A tyrosine stands out from one helix of cytidylate kinase from Methanosarcina acetivorans, offering a binder both a ring to lean on and a hydroxyl for hydrogen bonding. This kinase is the target, and the binder is a miniprotein of 75 residues. The structures and every effect on binding described here come from computational prediction, and none has been measured.

Target sequence: MQITVSGLPGSGTTTLSRLLSDYYELELISSGEIFRRMAKERGMSLADFGAMAEKDPSIDLDIDKNQKSIIHTQDDLVLESRLAGHMAKGVPNVLKIWIKAPLLTRVKRIQRREKTISFDEELAKTVEREKSEALRYKNYYGIDITDLSIYDIVIDSEKWNQYQTLDILRVAIDALVGPE

Starting binder: QLPNLWDDDASDPATLRRAFAEELRRFAAGAEDPSGAGYASSLRHLRRLVRFAEKYGFFDDENEALRERAERVLR

The two are predicted to dock like this:
């Protein structure tokens, strides 16, 4: 079973990916997990690898290539990343999920998780991060991150809580897998 | 209490526990009759739901009998 979970920062992708991984006993693979694997393969601490990645743009490209390789070669996983749905192109029977929420809702969630003192500071950081990422995806891959046409399911995480969303997805997955 | 990292106004804990109990009863009932059309599906979901509920703390004193019913079916 292969599932991709994508969304803008603060949309709920980490929460949903964890729930799906735990419920279906799937390996959860995120951009952070790929980053940790790459550091380990190079015999580097996360801090040293992080500093190297800030100076070398090819590290981000390697993370993206690793994601594509994982979804094309491994089964029984949840791949959680902004580009996971796009990286799954040409893989049969992958369920591609996008989670959406309004900007202000996402910023509130990020502020609470990061414990940011100023909402306005978190809003400014989030807008700049999203703008920078969108430009990168367009320039490197020709991907418009706002075009959701590739996703099989789009869920509004402001409307549905994480457990209601899991209930909805159980019905969808049962329909794909069949009686067995 | 059950974590809700999704939305501040998302879920009342009592509502979540009630929804969980309803799901557990449904899958336990479907898994108690091996000749039933939904037996295999109910058994798979019941096993997953019990493990999920243990991990996320959905079991409490109010649903202990339901937990025991589910565990009997899974043996």
């Amino acid at each position: 079973m292969q599932i991709t979970v994508s969304g803008l920062p603060g949309s709920g992708t980490t929460t949903l990916s964890r729930l799906l991984s735990d419920y279906y006993e799937l390996e959860l693979i995120s951009s952070g997990e790929i980053f940790r694997r790459m550091a380990k393969e190079r015999g580097m601490s996360l801090a040293d690898f992080g500093a190297m990645a800030e100076k070398d743009p090819s590290i981000d490209l390697d993370i993206d290539k690793n994601q594509k390789s994982i979804i094309h070669t491994q089964d029984d996983l949840v791949l959680e990343s902004r580009l996971a749905g796009h990286m799954a192109k040409g893989v049969p029977n992958v369920l591609k999920i996008w989670i959406k929420a309004p900007l202000l809702t996402r910023v509130k969630r990020i502020q609470r998780r990061e414990k940011t003192i100023s909402f306005d500071e978190e809003l400014a950081k989030t807008v700049e991060r999203e703008k920078s990422e969108a430009l990168r995806y367009k320039n490197y891959y020709g991907i418009d991150i706002t075009d959701l046409s590739i996703y099989d399911i789009v869920i509004d995480s402001e409307k549905w809580n994480q457990y209601q969303t899991l209930d909805i997805l159980r019905v969808a997955i049962d329909a794909l897998v069949g009686p067995e | 209490q059950l974590p809700n990292l999704w939305d501040d106004d998302a879920s009342d804990p009592a509502t979540l526990r009630r929804a969980f109990a309803e799901e557990l009863r449904r899958f336990a009932a479907g898994a108690e009759d091996p000749s039933g059309a939904g037996y295999a599906s109910s058994l798979r979901h019941l096993r997953r739901l019990v493990r999920f509920a243990e991990k996320y703390g959905f079991f409490d004193d109010e649903n202990e009998a339901l937990r025991e019913r589910a565990e009997r079916v899974l043996r």

The tyrosine is target Tyr23, and in the starting model it meets His45, Arg48 and Phe52 from the binder's second helix. Binder Leu16 and Phe58 rest against target Tyr163, while binder Trp6, in the N-terminal loop, lies among target Thr15, Leu16, Ser157, Asn161 and Gln162. Each trial is built on and compared with the reference, the best design so far.

Trial 1, Gly30Ala, ranks slightly worse. Gly30, in the binder's first helix, has no persistent contact with the target, and the variant cannot be placed with confidence. Alanine usually suits a helix, and the contacts do not explain this small setback.

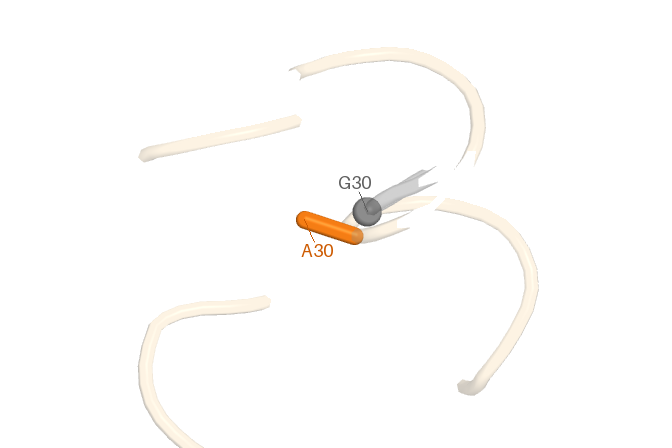
Gly30Ala, with the old residue in gray and the new in orange; target residues, blue in the close-ups, are too distant to appear here. In every panel, a dashed line is a polar contact in that particular model; the text follows the consensus of the predictions, so the two can differ.

In trial 2, His45Glu is predicted to be harmful. The histidine hydrogen bonds to target Tyr23 and Asp174 and lies against Arg170, whereas the glutamate variant has no reliable pose. A carboxylate might pair with the arginine, but it probably suffers from the neighboring aspartate's like charge.

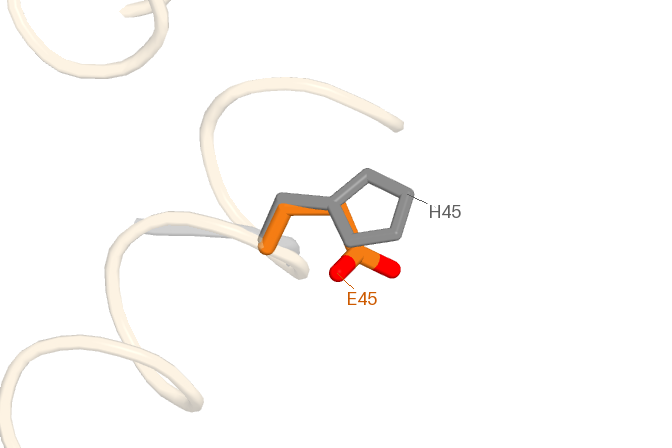
His45Glu, with the old binder superposed on the new pose and no target residue in range.

Trial 3, His45Lys + Phe52Ile, also ranks worse. Along with the histidine it removes a ring that touches target Leu19, Tyr23, Tyr163 and Leu166, and no dependable arrangement emerges. A flexible lysine and a branched isoleucine may be poor stand-ins for flat rings, though their effects cannot be separated here.

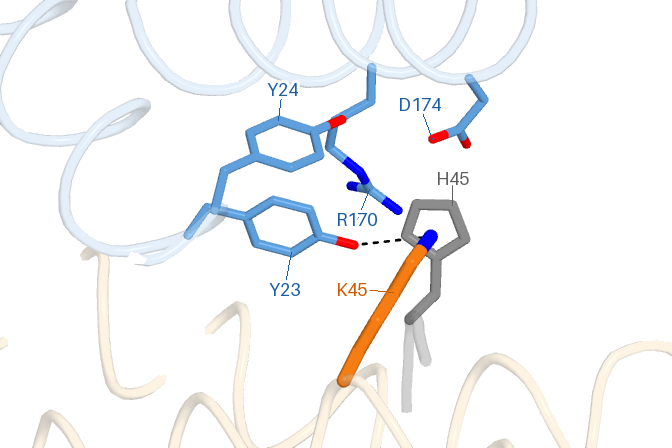
His45Lys with target Tyr23, Tyr24, Arg170 and Asp174.

Trp6Leu + Asp8Phe, in trial 4, is predicted to be harmless but brings no gain and is not kept. The pose shifts, and Leu6 leaves the tryptophan's site for target Arg112 and Arg113. Binder position 8, which only grazes Arg112 as aspartate, now sets its ring against target Gly12, Thr15, Ser157, Asn161 and Gln162. One aromatic group appears to compensate for another.

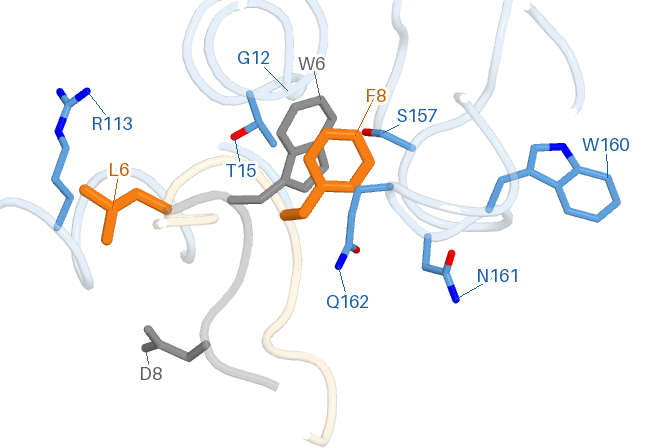
Trp6Leu + Asp8Phe, with the old binder superposed on the new pose, among target residues including Thr15, Arg113, Ser157 and Gln162.

Trial 5, Phe58Leu, is predicted to destabilize the complex. Phe58, in a binder loop, rests on target Tyr163, and with leucine the binder's placement becomes uncertain. Hydrophobicity alone seems insufficient, perhaps because the tyrosine is better met by a broad ring.

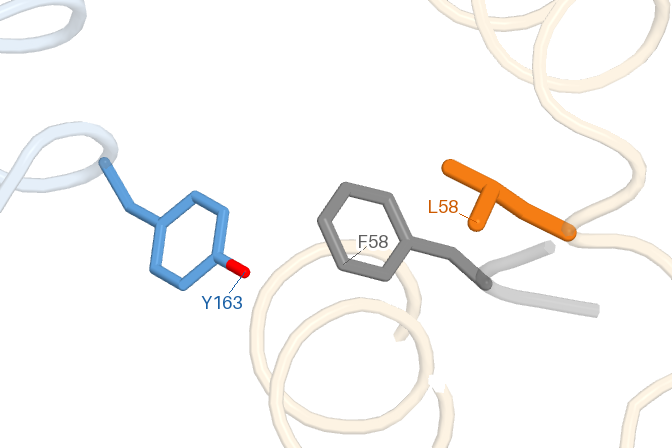
Phe58Leu beside target Tyr163.

In trial 6, Arg48Gly ranks better and becomes the reference. The arginine lies against target Tyr23 and Tyr24, while glycine merely brushes Tyr23. Its neighbors gain, however: binder Leu49 reaches that tyrosine, His45 adds a backbone hydrogen bond to it, and Arg44 exchanges target Pro179 and Glu180 for a salt bridge with Asp174. Removing a long side chain may let the whole helix settle more favorably.

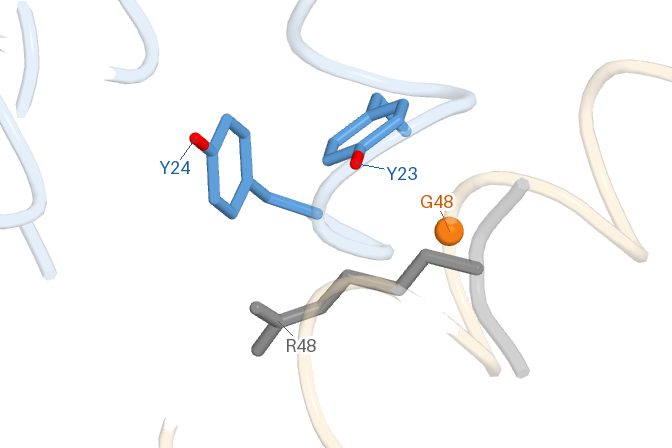
Arg48Gly with target Tyr23 and Tyr24.

Tyr56Arg, trial 7, ranks about level and is set aside. The tyrosine, on the binder's second helix, touches target Leu19 and hydrogen bonds to Asp22. Arginine instead lies on target Tyr163, forming no salt bridge with the aspartate. Binder Phe52 loses contacts as the N-terminal loop gains others, and these changes may cancel.

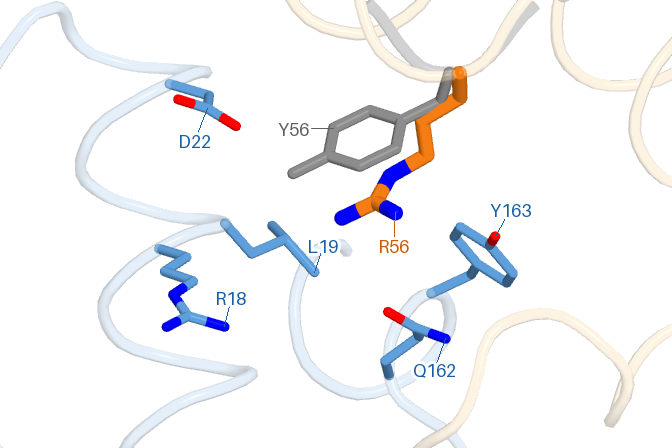
Tyr56Arg with target Arg18, Leu19, Asp22, Gln162 and Tyr163.

Trial 8, Asp7Leu, probably ranks worse. In the reference, this loop aspartate is just within reach of target Arg109 and Arg112, whereas leucine moves to target Gln162 and Tyr163. Any penalty could reflect the loss of a negative charge near the arginines, or binder Arg51 and Phe52 letting go of target Tyr23.

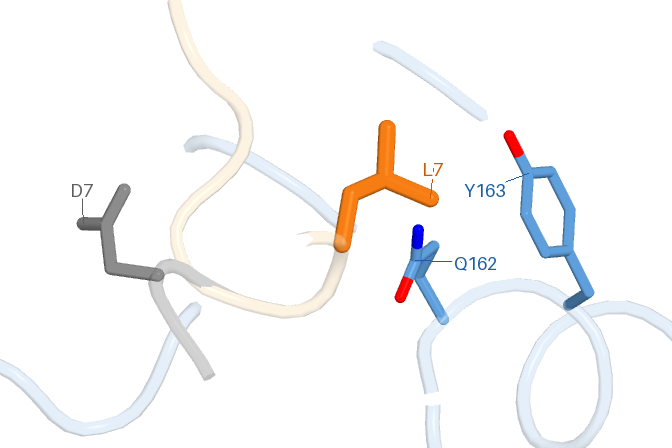
Asp7Leu near target Gln162 and Tyr163, with the old binder overlaid on the new pose.

In trial 9, Ala40Asn is predicted to be harmless, and the reference stands. Asparagine keeps the alanine's contact between the second helix and target Glu180 and adds a hydrogen bond there. Binder His45 and Arg51 meanwhile lose backbone-mediated hydrogen bonds with target Tyr23, which may offset the addition.

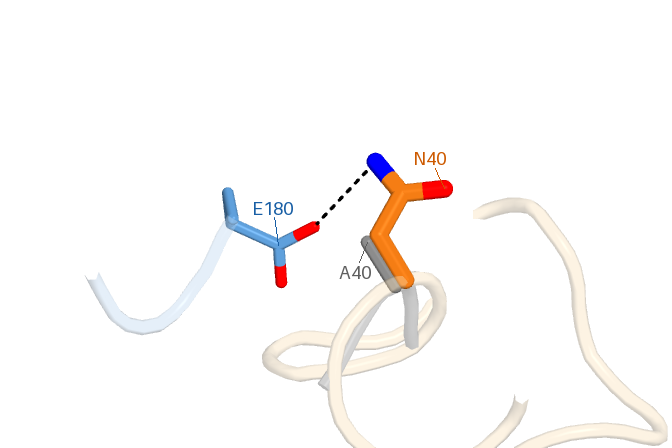
Ala40Asn beside target Glu180.

Leu16His leaves the ranking essentially unchanged in trial 10 and is not retained. From the binder's first helix, histidine covers target Tyr163 as leucine does and also hydrogen bonds to Asn161. A polar group must shed water to form such a bond, so the net return may be small.

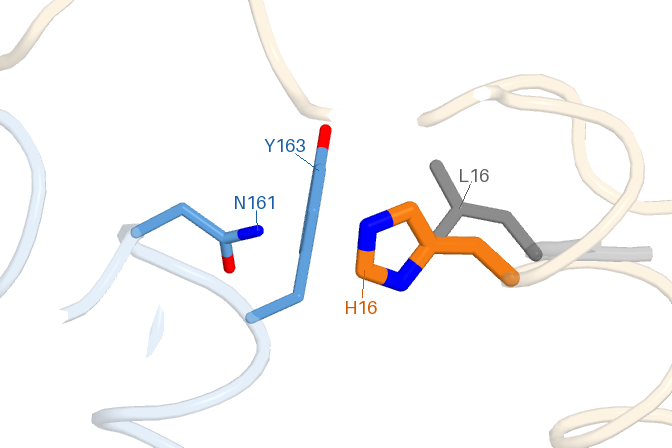
Binder Leu16His with target Asn161 and Tyr163.

Trial 11, Gly38Glu, is predicted to be harmful. Neither residue at this loop position contacts the target consistently, and the binder's N-terminus actually gains hydrogen bonds to target Asn161 and Gln164. The contacts leave the result unexplained.

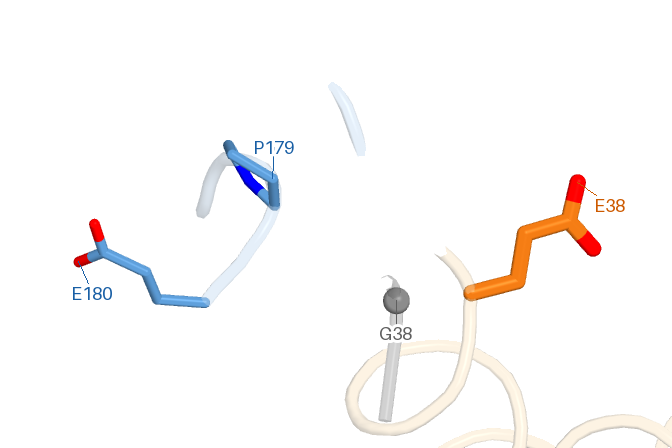
Gly38Glu with target Pro179 and Glu180.

His45Met ranks far worse in trial 12. The reference histidine engages target Tyr23, Arg170 and Asp174, but the methionine variant finds no trustworthy pose. Methionine has comparable bulk without the ring or its nitrogens. Taken with the glutamate result, this suggests that the site favors hydrogen bonding groups held in a compact ring.

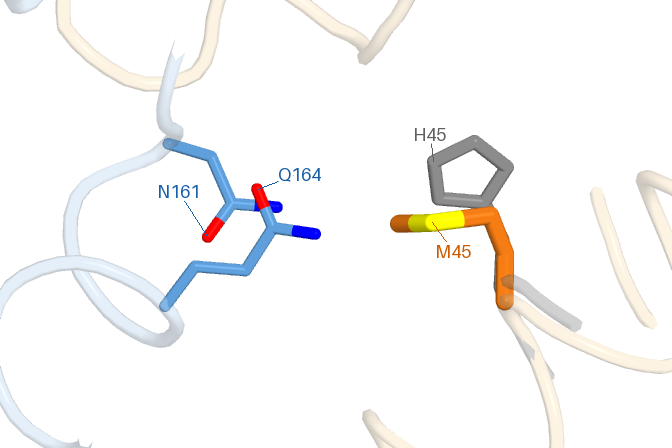
His45Met, with the old binder overlaid on the new pose and target Asn161 and Gln164 drawn.

In trial 13, Gly38Ser is predicted to be harmless, though it is not carried forward. Like glycine, serine makes no lasting contact with the target, while the binder's N-terminal loop trades some contacts for others. Glycine is thus dispensable here, and glutamate's earlier penalty may stem from its size or its charge, with target Glu180 in the vicinity.

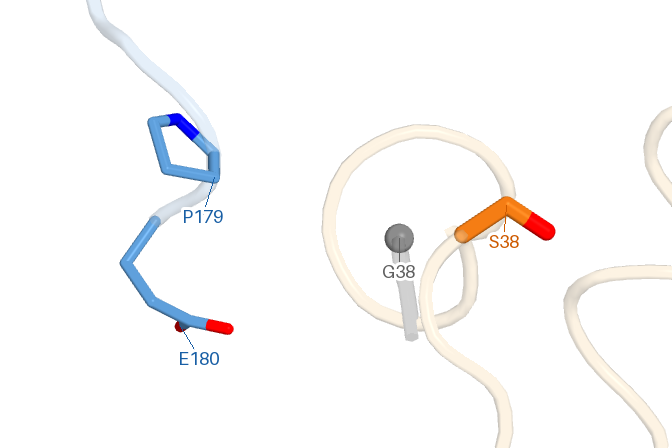
Gly38Ser with target Pro179 and Glu180.

Trial 14, Phe52Ile alone, is predicted to destabilize the complex. Isoleucine keeps the ring's contacts with target Leu19 and Tyr23 but not those with Tyr163 and Leu166. Phe52 loses the same pair at no overall cost in trial 4, so shorter reach is an incomplete explanation. Branching next to the backbone may also sit badly in this helix.

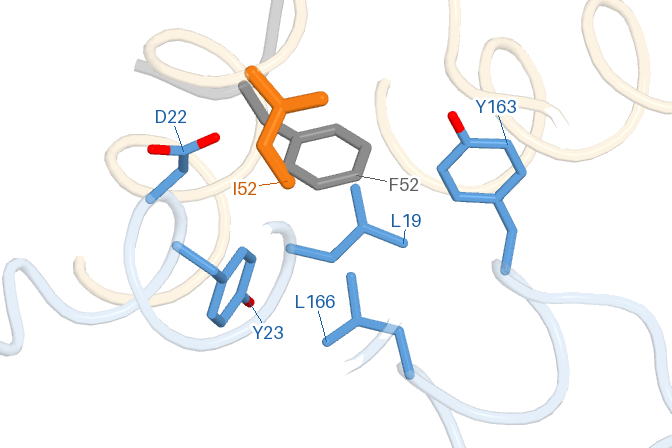
Phe52Ile among target Leu19, Asp22, Tyr23, Tyr163 and Leu166.

His45Asn + Gly48Arg, in trial 15, ranks far worse. Both positions face target Tyr23 in the reference, and the variant cannot be positioned reliably. Asparagine may be too short to reproduce the histidine's hydrogen bonds, and the arginine undoes an earlier gain, so neither can be assigned the whole loss.

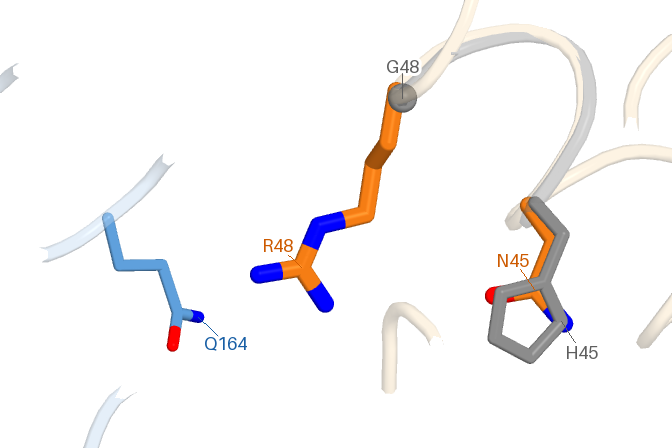
His45Asn + Gly48Arg, with the old binder superposed on the new pose and target Gln164 drawn.

Trial 16, Trp6Gln, ranks on a par with the reference, which stays in place. Tryptophan spreads over target Gly12, Thr15, Leu16, Ser157, Asn161 and Gln162 and hydrogen bonds to the Trp160 backbone. Glutamine keeps Asn161 and bonds to the backbone of target Lys159. In the shifted pose, binder Leu2 takes over target Thr15 and Gln162, again suggesting a loop that can compensate.

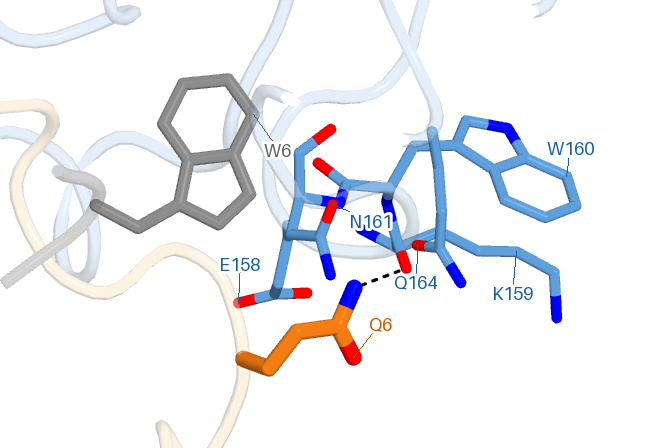
Trp6Gln near target Glu158, Lys159, Trp160, Asn161 and Gln164, with the old binder overlaid on the new pose.

In trial 17, Leu5Ser + Phe52Leu is predicted to be helpful, and both substitutions enter the reference. Serine only skims target Thr15 and Gln162, against which Leu5 had rested. Leu52 contacts target Asp22 and Tyr23, giving up Leu19, Tyr163 and Leu166. The binder shifts, bringing its Ala19 and Phe20 onto target Tyr163 and its Ser41 into a hydrogen bond with target Arg170. Binder Glu23 loses its salt bridge to that arginine, and His45 its hydrogen bond to target Asp174. Leucine suits a helix better than isoleucine and may permit this new seating, but the serine could equally contribute.

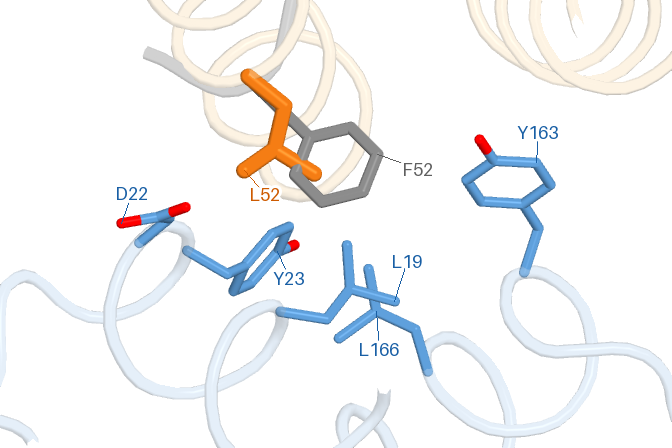
Phe52Leu among target Leu19, Asp22, Tyr23, Tyr163 and Leu166.

Arg44Glu, trial 18, is predicted to destabilize the complex severely. From the second helix, the arginine forms a salt bridge with target Asp174 and hydrogen bonds to the Pro179 backbone, despite the like charge of target Arg170 nearby. Glutamate yields no credible pose, plausibly because attraction to Asp174 turns into repulsion.

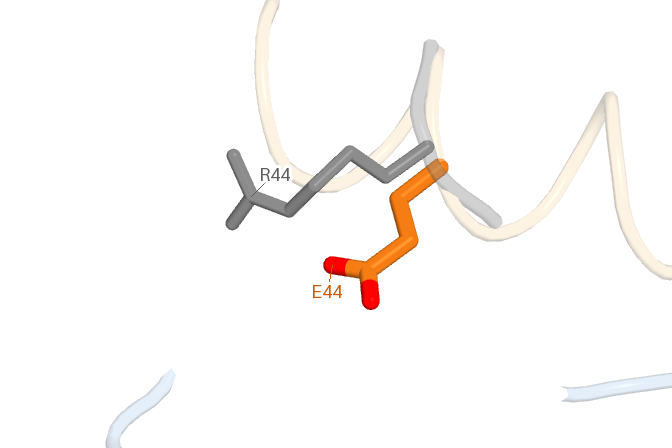
Arg44Glu, with the old binder superposed on the new pose and no target residue in range.

Trial 19, Glu22Gln, is predicted to stabilize the complex and is kept. Neither side chain at this position in the first helix holds a contact with the target. The gains lie in the binder's loop, where Ser5 hydrogen bonds to target Gln162, Trp6 reaches target Ile99, and Asp7 bonds to the backbone of target Gly12. The effect appears indirect, and the contacts do not show how removing the charge produces it.

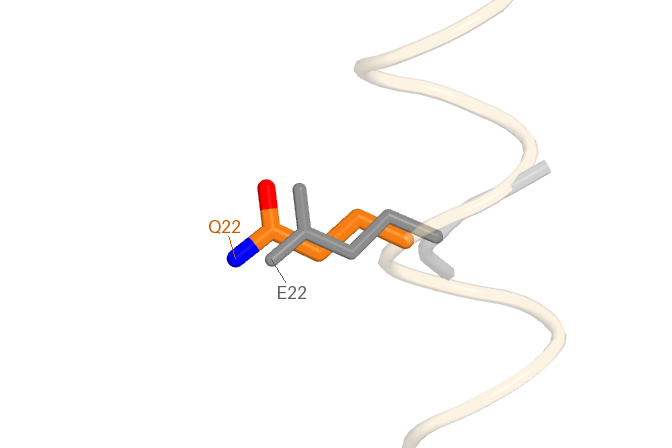
Binder Glu22Gln, with no target residue near enough to draw.

The best design overall carries Leu5Ser + Glu22Gln + Arg48Gly + Phe52Leu. It ranks far better than the start, and its interface is predicted with moderate confidence.

Final binder: QLPNSWDDDASDPATLRRAFAQELRRFAAGAEDPSGAGYASSLRHLRGLVRLAEKYGFFDDENEALRERAERVLR

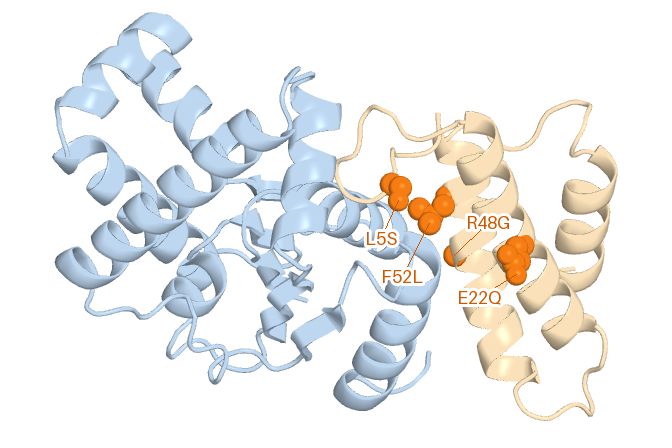
The final complex, with the target in pale blue, the binder in pale orange and the side chains that differ from the start as orange spheres.

The predictions favor a binder that seats a helix against target Tyr23, Arg170 and Asp174. On that helix they call for histidine at position 45, which ends up hydrogen bonded to the tyrosine and the arginine, and a positive side chain at 44 to meet the aspartate. Glycine is preferred to arginine at 48, and leucine serves at 52, at least alongside Ser5. Binder Lys55 and Tyr56 engage target Asp22, while the first helix covers target Tyr163 and fares better with a neutral amide at its own position 22.

The binder's N-terminal loop is more forgiving in these models. Trp6 makes broad contact, although other loop residues can take its place, and Asp7, which bonds to the target backbone from Gly12 to Thr15, is probably worth keeping. The predictions disfavor replacing binder His45, putting glutamate at 38 or 44, using isoleucine at 52, and trading the ring of Phe58 for leucine.